The target was the glycine cleavage system H protein from Gammaproteobacteria, a small lipoyl-carrying protein, possibly represented here by a single domain. The site combined exposed hydrophobic side chains on its strands with neighbouring loops, short helical stretches and several acidic residues.

Target sequence: MSNLPPQLRYTESHSWVIFEDDVLLVGITDYAQNALGDIVFVESPEDGMHYQQGQQIGMIESVKTGSDIYAPVTGKVVDVNEALINSPELINEDPYSAWIYKILPASKVEIEQLLTAKDYLNLINKN

The starting design was a 64-residue minibinder with an N-terminal loop and two helices.

Starting sequence: SSFSSSSHYRRADMSAEQRRELNELQERLYEIRKKIRRNDSPEYQEELEEIKEEFAELVEEVRQ

Backbone model:
């Protein structure tokens, strides 16, 4: 069984999400960082900008490939993790501590639609 | 104790010169991605691949 913290919510595009203090913290899953390999660059969203659910919000580049990341919910980015500018490999080291950005959700409905750990596990096991 | 993952490079294991090279490659990557988003071309895709090869060489060098 993959390491999937049960308190997190997940997306089909391999983001993890946790709701804390009225904002969502967002990163990529252990499954995703393993598939990418050595991460050398993170293009974070722009702090203060609004995004629609499913809109491309950034990207992650590894020595093997690049992968787009997508907004889990409609909302406003309110913080970006500046540690990842110089140390993108923190995502490889501990993806569930290495949040990439914080987003203020426009509504709770989209949060309720996000995958549980069990649903996400079923998703990655089908592939 | 140190960074325990032997399969991943660490910025902490880089010399000052290697960190400068990494930063320069990151800046080049950012600029080429901006160009691709604005108006992609085969020439930009070739440059992207060259930058990735330089990343791979640097990361391998750090592991040694």
């Amino acid at each position: 069984m993959s390491n999937l913290p049960p308190q997190l919510r997940y997306t089909e595009s391999h983001s993890w999400v946790i709701f804390e203090d009225d904002v969502l913290l967002v990163g990529i899953t252990d499954y995703a960082q393993n598939a990418l390999g050595d991460i050398v660059f993170v293009e974070s969203p722009e702090d203060g900008m609004h995004y629609q659910q499913g809109q491309q919000i950034g990207m992650i580049e590894s020595v093997k490939t690049g992968s787009d990341i997508y907004a889990p919910v409609t909302g406003k980015v309110v913080d970006v993790n500046e540690a990842l500018i110089n140390s993108p490999e923190l995502i490889n080291e501990d993806p569930y501590s290495a949040w990439i950005y914080k987003i203020l959700p426009a509504s709770k409905v989209e949060i309720e639609q996000l995958l549980t750990a069990k649903d996400y596990l079923n998703l990655i096991n089908k592939n | 104790s140190s960074f325990s993952s032997s399969s991943h490079y660490r910025r902490a294991d880089m010399s000052a010169e290697q960190r400068r090279e990494l930063n320069e490659l990151q800046e080049r990557l950012y600029e080429i991605r901006k160009k691709i988003r604005r108006n992609d071309s085969p020439e930009y895709q070739e440059e992207l691949e060259e930058i990735k090869e330089e990343f791979a060489e640097l990361v391998e060098e750090v592991r040694q």

The binder's loop lay along target residues Asp38 to Val40 and Asn86 to Asn92. Its first helix crossed the target's Phe41, Met59 and Glu61, and its second reached Asp38, Val40, Glu61 and Val63. All structures and changes in binding described here were computed, and none was measured. Each variant was made from, and compared with, the best design up to that point, called the reference.

Tyr9Ile altered a binder loop residue that packed against the target's Asp38, Ile39, Val40 and Glu89 and hydrogen-bonded to the Ile39 backbone. In silico, the variant's affinity declined relative to the reference. No reliable bound arrangement emerged, so its contacts could not be read. Isoleucine is shorter and has neither ring nor hydroxyl, and it probably could not span the same surface.

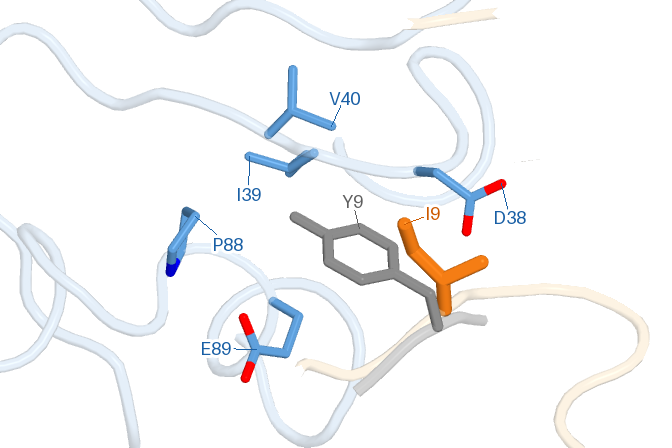
Tyr9Ile beside target Asp38, Ile39, Val40 and Glu89, with the old side chain in gray, the new one in orange and target residues in blue. Dashes in these pictures mark polar contacts in a single prediction; only those that persist from model to model count as bonds in the text.

Tyr9His put a smaller, polar ring in place of the same tyrosine and its contacts with target Asp38 to Val40 and Glu89. This variant was predicted to bind worse. Its placement on the target was also uncertain. A ring alone was apparently not enough, perhaps because histidine lacks the reach of tyrosine.

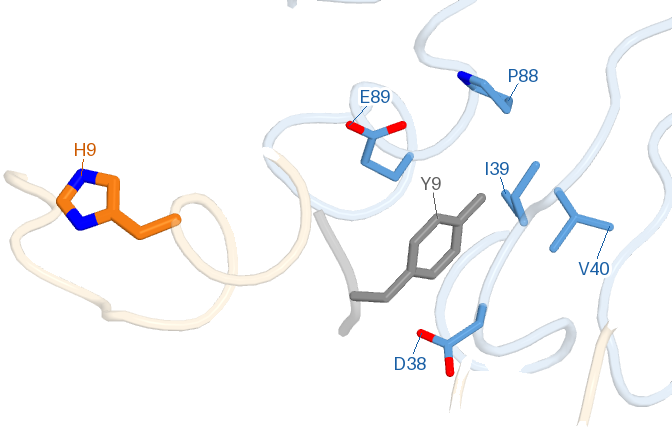
Tyr9His, with the variant laid onto the earlier design's pose, near target Asp38, Ile39, Val40 and Glu89.

Lys52Arg, in the binder's second helix, replaced a lysine that lay against target Glu61 and formed a salt bridge with it. Modeling suggested that the binder gained a great deal of affinity. Arg52 kept the salt bridge and also packed against target Thr65, while binder Ala56 met target Val63. The longer side chain and its flat guanidinium group probably allowed it to pair with the acid and rest on the adjacent loop at once. This variant became the reference.

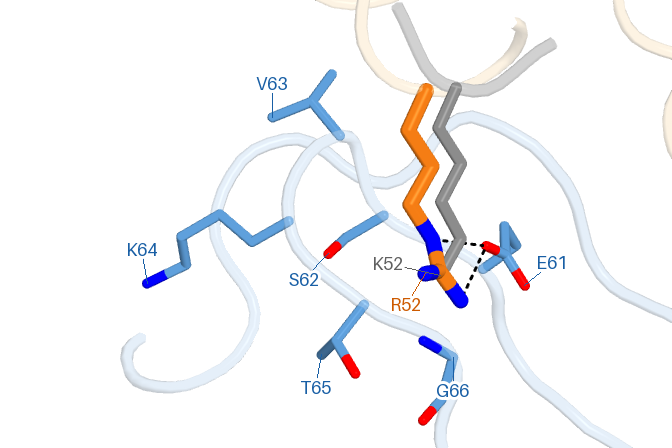
Lys52Arg beside the target segment from Glu61 to Gly66.

Gln26Leu changed a first-helix residue that hydrogen-bonded to the backbone of target Val40 and packed against Phe41. The substitution made for a worse predicted binder. Leu26 still touched Phe41 but could not make the hydrogen bond, and binder Tyr9 lost its packing on Ile39 and Val40. New polar contacts from binder Arg10 and Arg11 did not compensate. The glutamine amide likely satisfied a backbone group that a hydrocarbon could only cover.

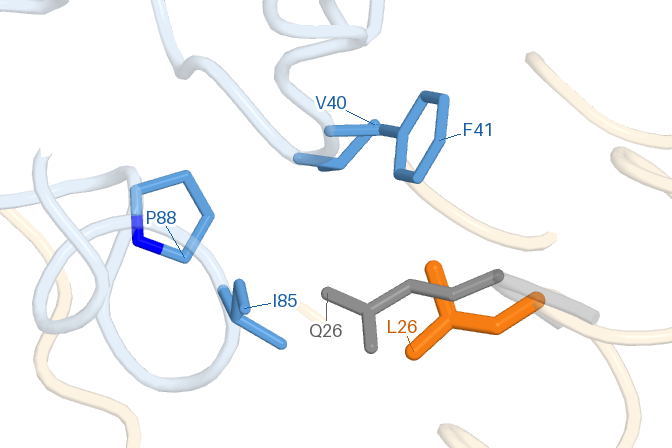
Gln26Leu near target Val40, Phe41, Ile85 and Pro88.

Arg20Glu reversed the charge at a first-helix position with no lasting contact with the target. The variant's affinity probably stayed level with the reference. Glu20 made no steady contact either, which would explain why an added negative charge was tolerated against an acidic site.

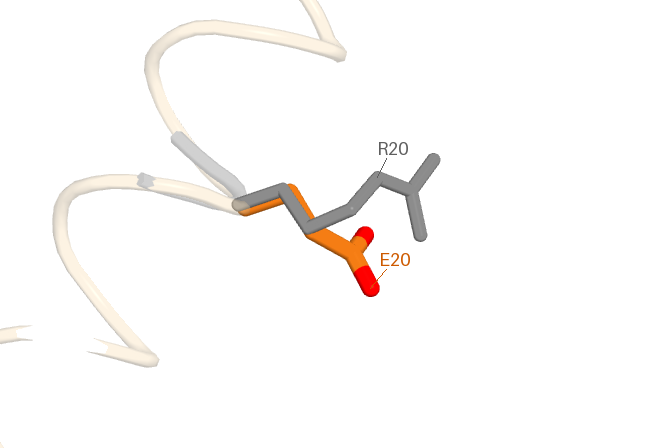
Arg20Glu, with no target residue close enough to be drawn.

Tyr9Met placed a flexible chain where the binder's tyrosine lay among target Asp38, Ile39, Val40 and Glu89. Computed affinity fell far below that of the reference. Met9 only grazed Asp38 and Glu89, and the hydrogen bond to Ile39 was gone. Together with isoleucine and histidine, this suggested that the position needed tyrosine's combination of a broad ring and a distant hydroxyl.

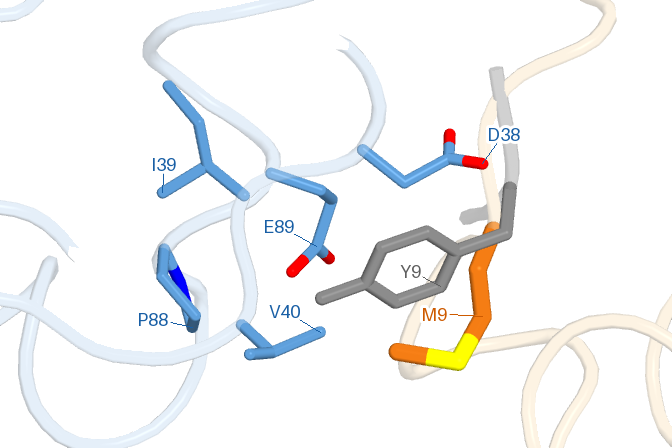
Tyr9Met beside target Asp38, Ile39, Val40 and Glu89.

Leu29Ile and Arg52Phe were made together. Binder Leu29, in the first helix, packed against target Phe41 and Glu61, while Arg52 paired with Glu61 and touched Thr65. The modelled interface bound far worse. Ile29 contacted Val40 and Phe41, and Phe52 lay on Val40 and Glu61 with no salt bridge. Binder Gln26 left Phe41 and Ala56 left Val63, although Gln26 and Phe55 found other contacts. Losing the charge beside Glu61 was a plausible cause, but neither substitution was tested alone.

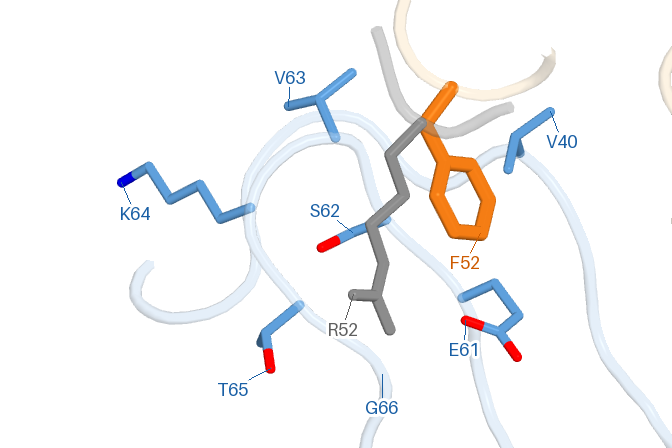
Arg52Phe near target Val40 and the segment from Glu61 to Gly66.

Arg11Val and Tyr30Phe were also paired. In the binder's loop, Arg11 packed against target Asn86, hydrogen-bonded to its backbone, and used its own backbone to bond to Glu89. In the first helix, Tyr30 rested on target Phe41. Modeling suggested that the binder gained affinity. Val11 gave up Asn86 but kept the backbone bond and packed against Glu89, and Phe30 stayed on Phe41. A compact valine may have steadied the loop, or a less polar ring may have suited Phe41; their shares could not be separated. Both were carried into the new reference.

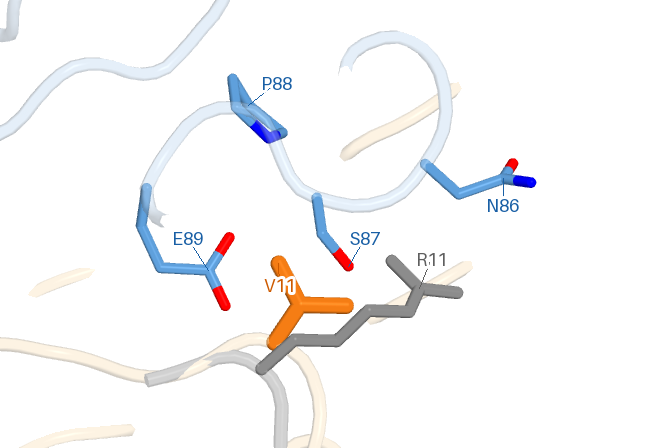
Arg11Val beside target Asn86, Ser87, Pro88 and Glu89.

Arg63Lys, near the end of the binder's second helix, exchanged a residue that formed a salt bridge with target Asp38. The result was an essentially unchanged binder in the prediction. Lys63 made the same salt bridge, so either positive side chain seemed adequate here, unlike at position 52.

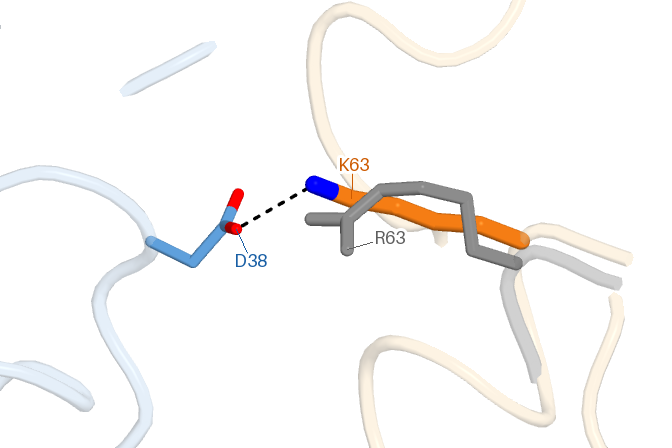
Arg63Lys beside target Asp38.

Leu29Trp and Arg63Tyr together replaced the binder's leucine on target Phe41 and Glu61 and its arginine paired with Asp38. The variant's affinity probably sank far below the reference. Trp29 touched Val40, Phe41 and Glu61 and hydrogen-bonded to Glu61, whereas Tyr63 held no steady contact. Binder His8, Ala56 and Val59 lost packing on Asn92, Val63 and Asp38 respectively, despite new contacts from His8 and Phe55. Crowding by the indole, the missing salt bridge, or both could have been responsible.

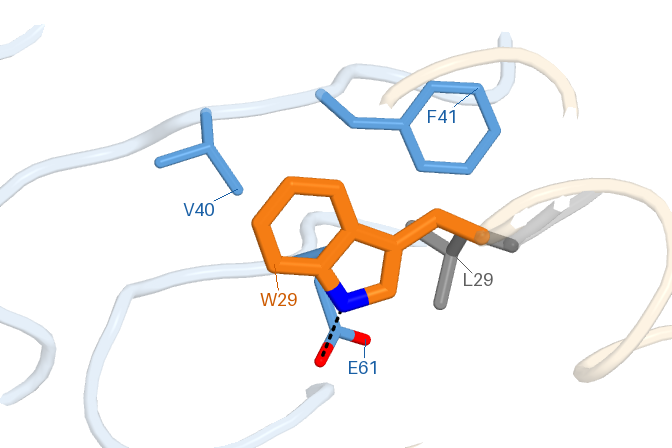
Leu29Trp near target Val40, Phe41 and Glu61.

Arg20Ala trimmed the binder's first-helix arginine that had no settled partner on the target. In silico, affinity was on par with the reference. Ala20 likewise stayed clear of the target, consistent with a position outside the interface.

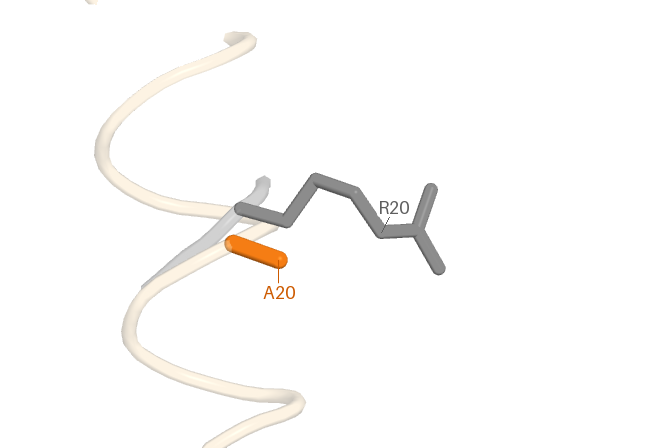
Arg20Ala, with no target residue near enough to appear.

Leu22Phe enlarged a first-helix residue that only brushed target Val40. The interface was predicted to bind better. Phe22 packed against both Val40 and Pro88. The ring probably filled space that leucine had left open between these nonpolar side chains, and no other contact was lost. This variant became the reference.

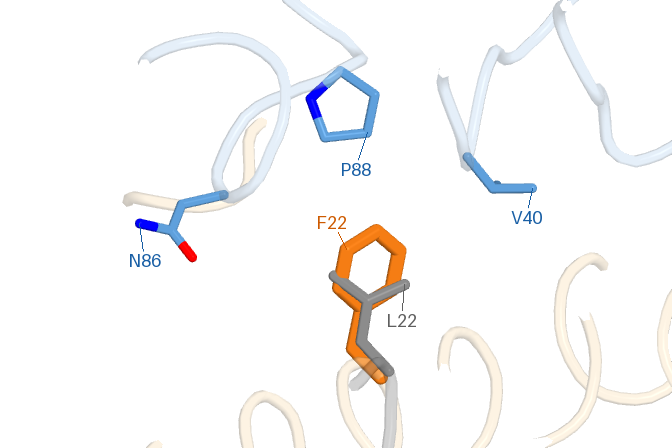
Leu22Phe near target Val40, Asn86 and Pro88.

Arg19Lys changed a first-helix residue that packed against target Asn86 and hydrogen-bonded to both its side chain and its backbone. Modeling suggested that the binder retained its affinity. Lys19 made only glancing contact with Asn86, so those hydrogen bonds seemed to add little, perhaps because water could readily replace them. The reference kept Arg19.

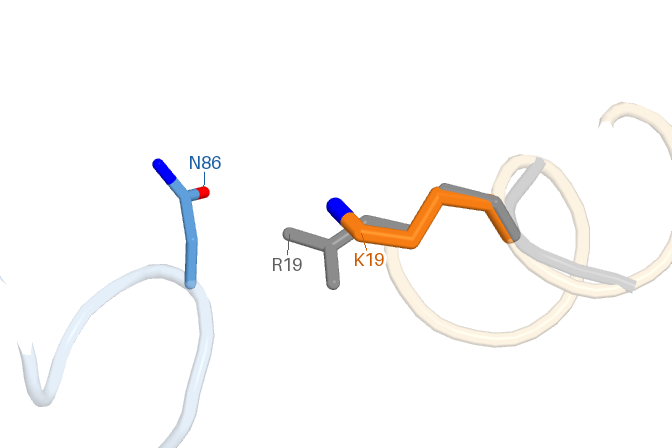
Arg19Lys beside target Asn86.

Gln26Tyr was combined with Arg63Lys, changing the binder's glutamine on the target's Val40 backbone and Phe41, and its arginine paired with Asp38. The pair made for a weaker predicted binder. Tyr26 packed against Phe41 without the backbone hydrogen bond, while Lys63 kept the salt bridge. Binder Tyr9 regained Val40, but His8 and Arg19 lost hydrogen bonds to Asn92 and Asn86. Since Arg63Lys alone had been neutral on an earlier reference, Gln26Tyr was the likelier cause, removing the same bond as Gln26Leu.

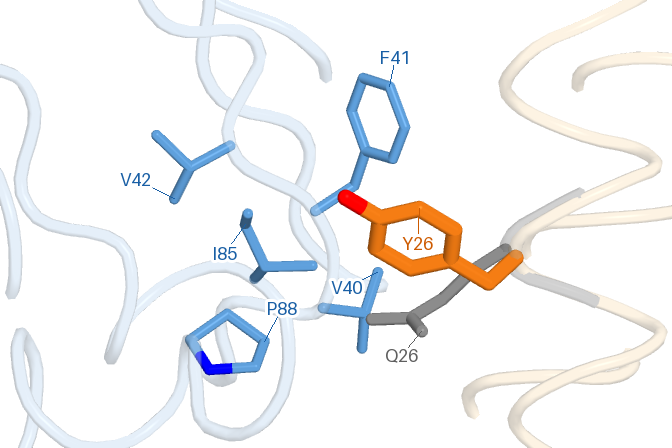
Gln26Tyr near target Val40, Phe41, Val42, Ile85 and Pro88.

Arg20Ala was tried again, now with Phe22 present, and the binder's arginine still had no steady target contact. Affinity probably remained level with the reference. Ala20 made no contact of its own, but neighbouring Arg19 lost its hydrogen bonds to target Asn86, a further sign that they were dispensable.

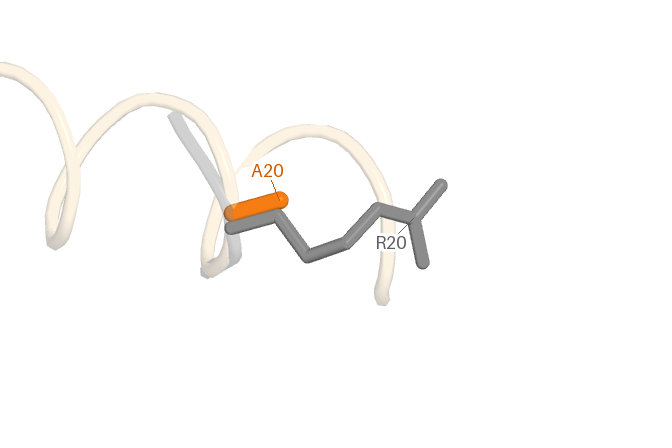
Arg20Ala, with no target residue within drawing range.

His8Tyr and Arg33Leu were made together. The binder's loop histidine packed against target Asn92 and hydrogen-bonded to its backbone, and Arg33, in the first helix, lay on Met59 and formed a salt bridge with Glu61. The modelled interface bound no differently. Tyr8 packed against Asn92 and Glu93 without the hydrogen bond, and Leu33 kept only Met59. Either both changes were mild or they offset each other.

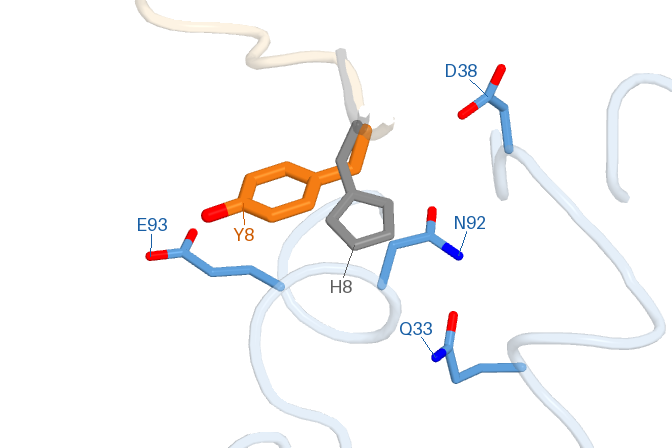
His8Tyr near target Gln33, Asp38, Asn92 and Glu93.

Arg33Leu was then made alone, replacing the binder's arginine on target Met59 and Glu61. Computed affinity was on par with the reference. Leu33 packed against both residues. The salt bridge may have been expendable because Arg52 also paired with Glu61, or added nonpolar contact may have made up for it. The result also implied that His8Tyr had done little. Neither substitution was kept.

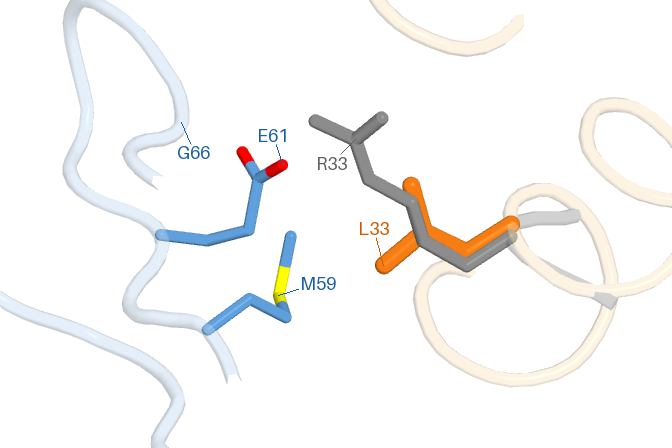
Arg33Leu near target Met59, Glu61 and Gly66.

Phe55Trp enlarged a ring in the binder's second helix that packed against target Val40. The variant was predicted to bind far worse. Trp55 touched Val40 and Phe41 and hydrogen-bonded to Glu61, but the binder shifted on the target and its Phe30 came off Phe41. The indole was probably too large for the existing fit, so its new contacts came at the expense of the overall arrangement.

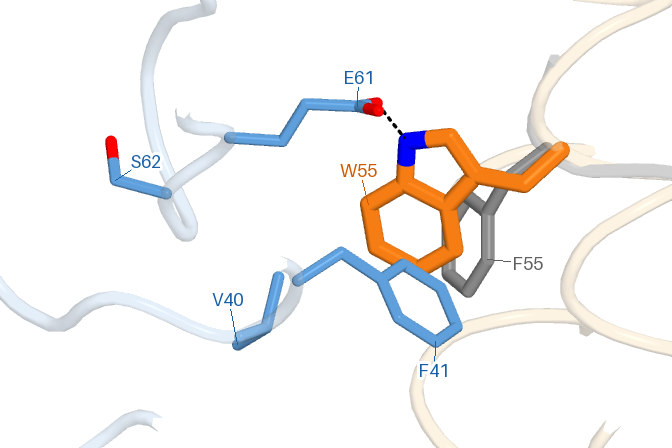
Phe55Trp, with the old binder laid onto the new pose, near target Val40, Phe41, Glu61 and Ser62.

The best design overall carried Lys52Arg, Arg11Val, Tyr30Phe and Leu22Phe. It was predicted to bind far better than the starting design, and its interface was modelled with confidence.

Final sequence: SSFSSSSHYRVADMSAEQRREFNELQERLFEIRKKIRRNDSPEYQEELEEIREEFAELVEEVRQ

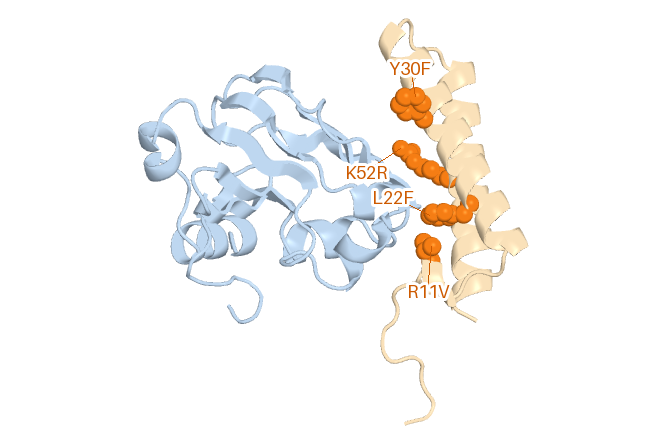
The whole final complex, with the target in pale blue, the binder in pale orange and side chains that differ from the start as orange spheres.

Overall, the predictions favored a close nonpolar fit around the target's Val40, Phe41 and Pro88. In the best design, binder Phe22 bridged Val40 and Pro88, Phe55 covered Val40, and Leu29 and Phe30 lay on Phe41. Phe30 had arrived with Val11, which sat against target Glu89, and they were supported only as a pair. The predictions also favored two side chains that bonded to the target's backbone: tyrosine at binder position 9, for Ile39, and glutamine at 26, for Val40. Every variant that replaced either had lower predicted affinity.

Among the charged positions, the models most clearly preferred arginine at binder position 52, where it paired with target Glu61 and, in the best design, lay along Val63 to Thr65. Position 63 accepted arginine or lysine opposite Asp38. Binder Arg37 paired with target Glu43 but was never varied, while positions 8, 19, 20 and 33 tolerated the replacements tried.

The predictions argued against tryptophan at binder position 55 and, less certainly because the substitutions came in pairs, against changing Leu29 or putting aromatic rings at 52 and 63. Added bulk was favored where it appeared to fill a gap, as at 22, and disfavored where it moved the binder or cost a hydrogen bond to the target's Ile39 or Val40 backbone.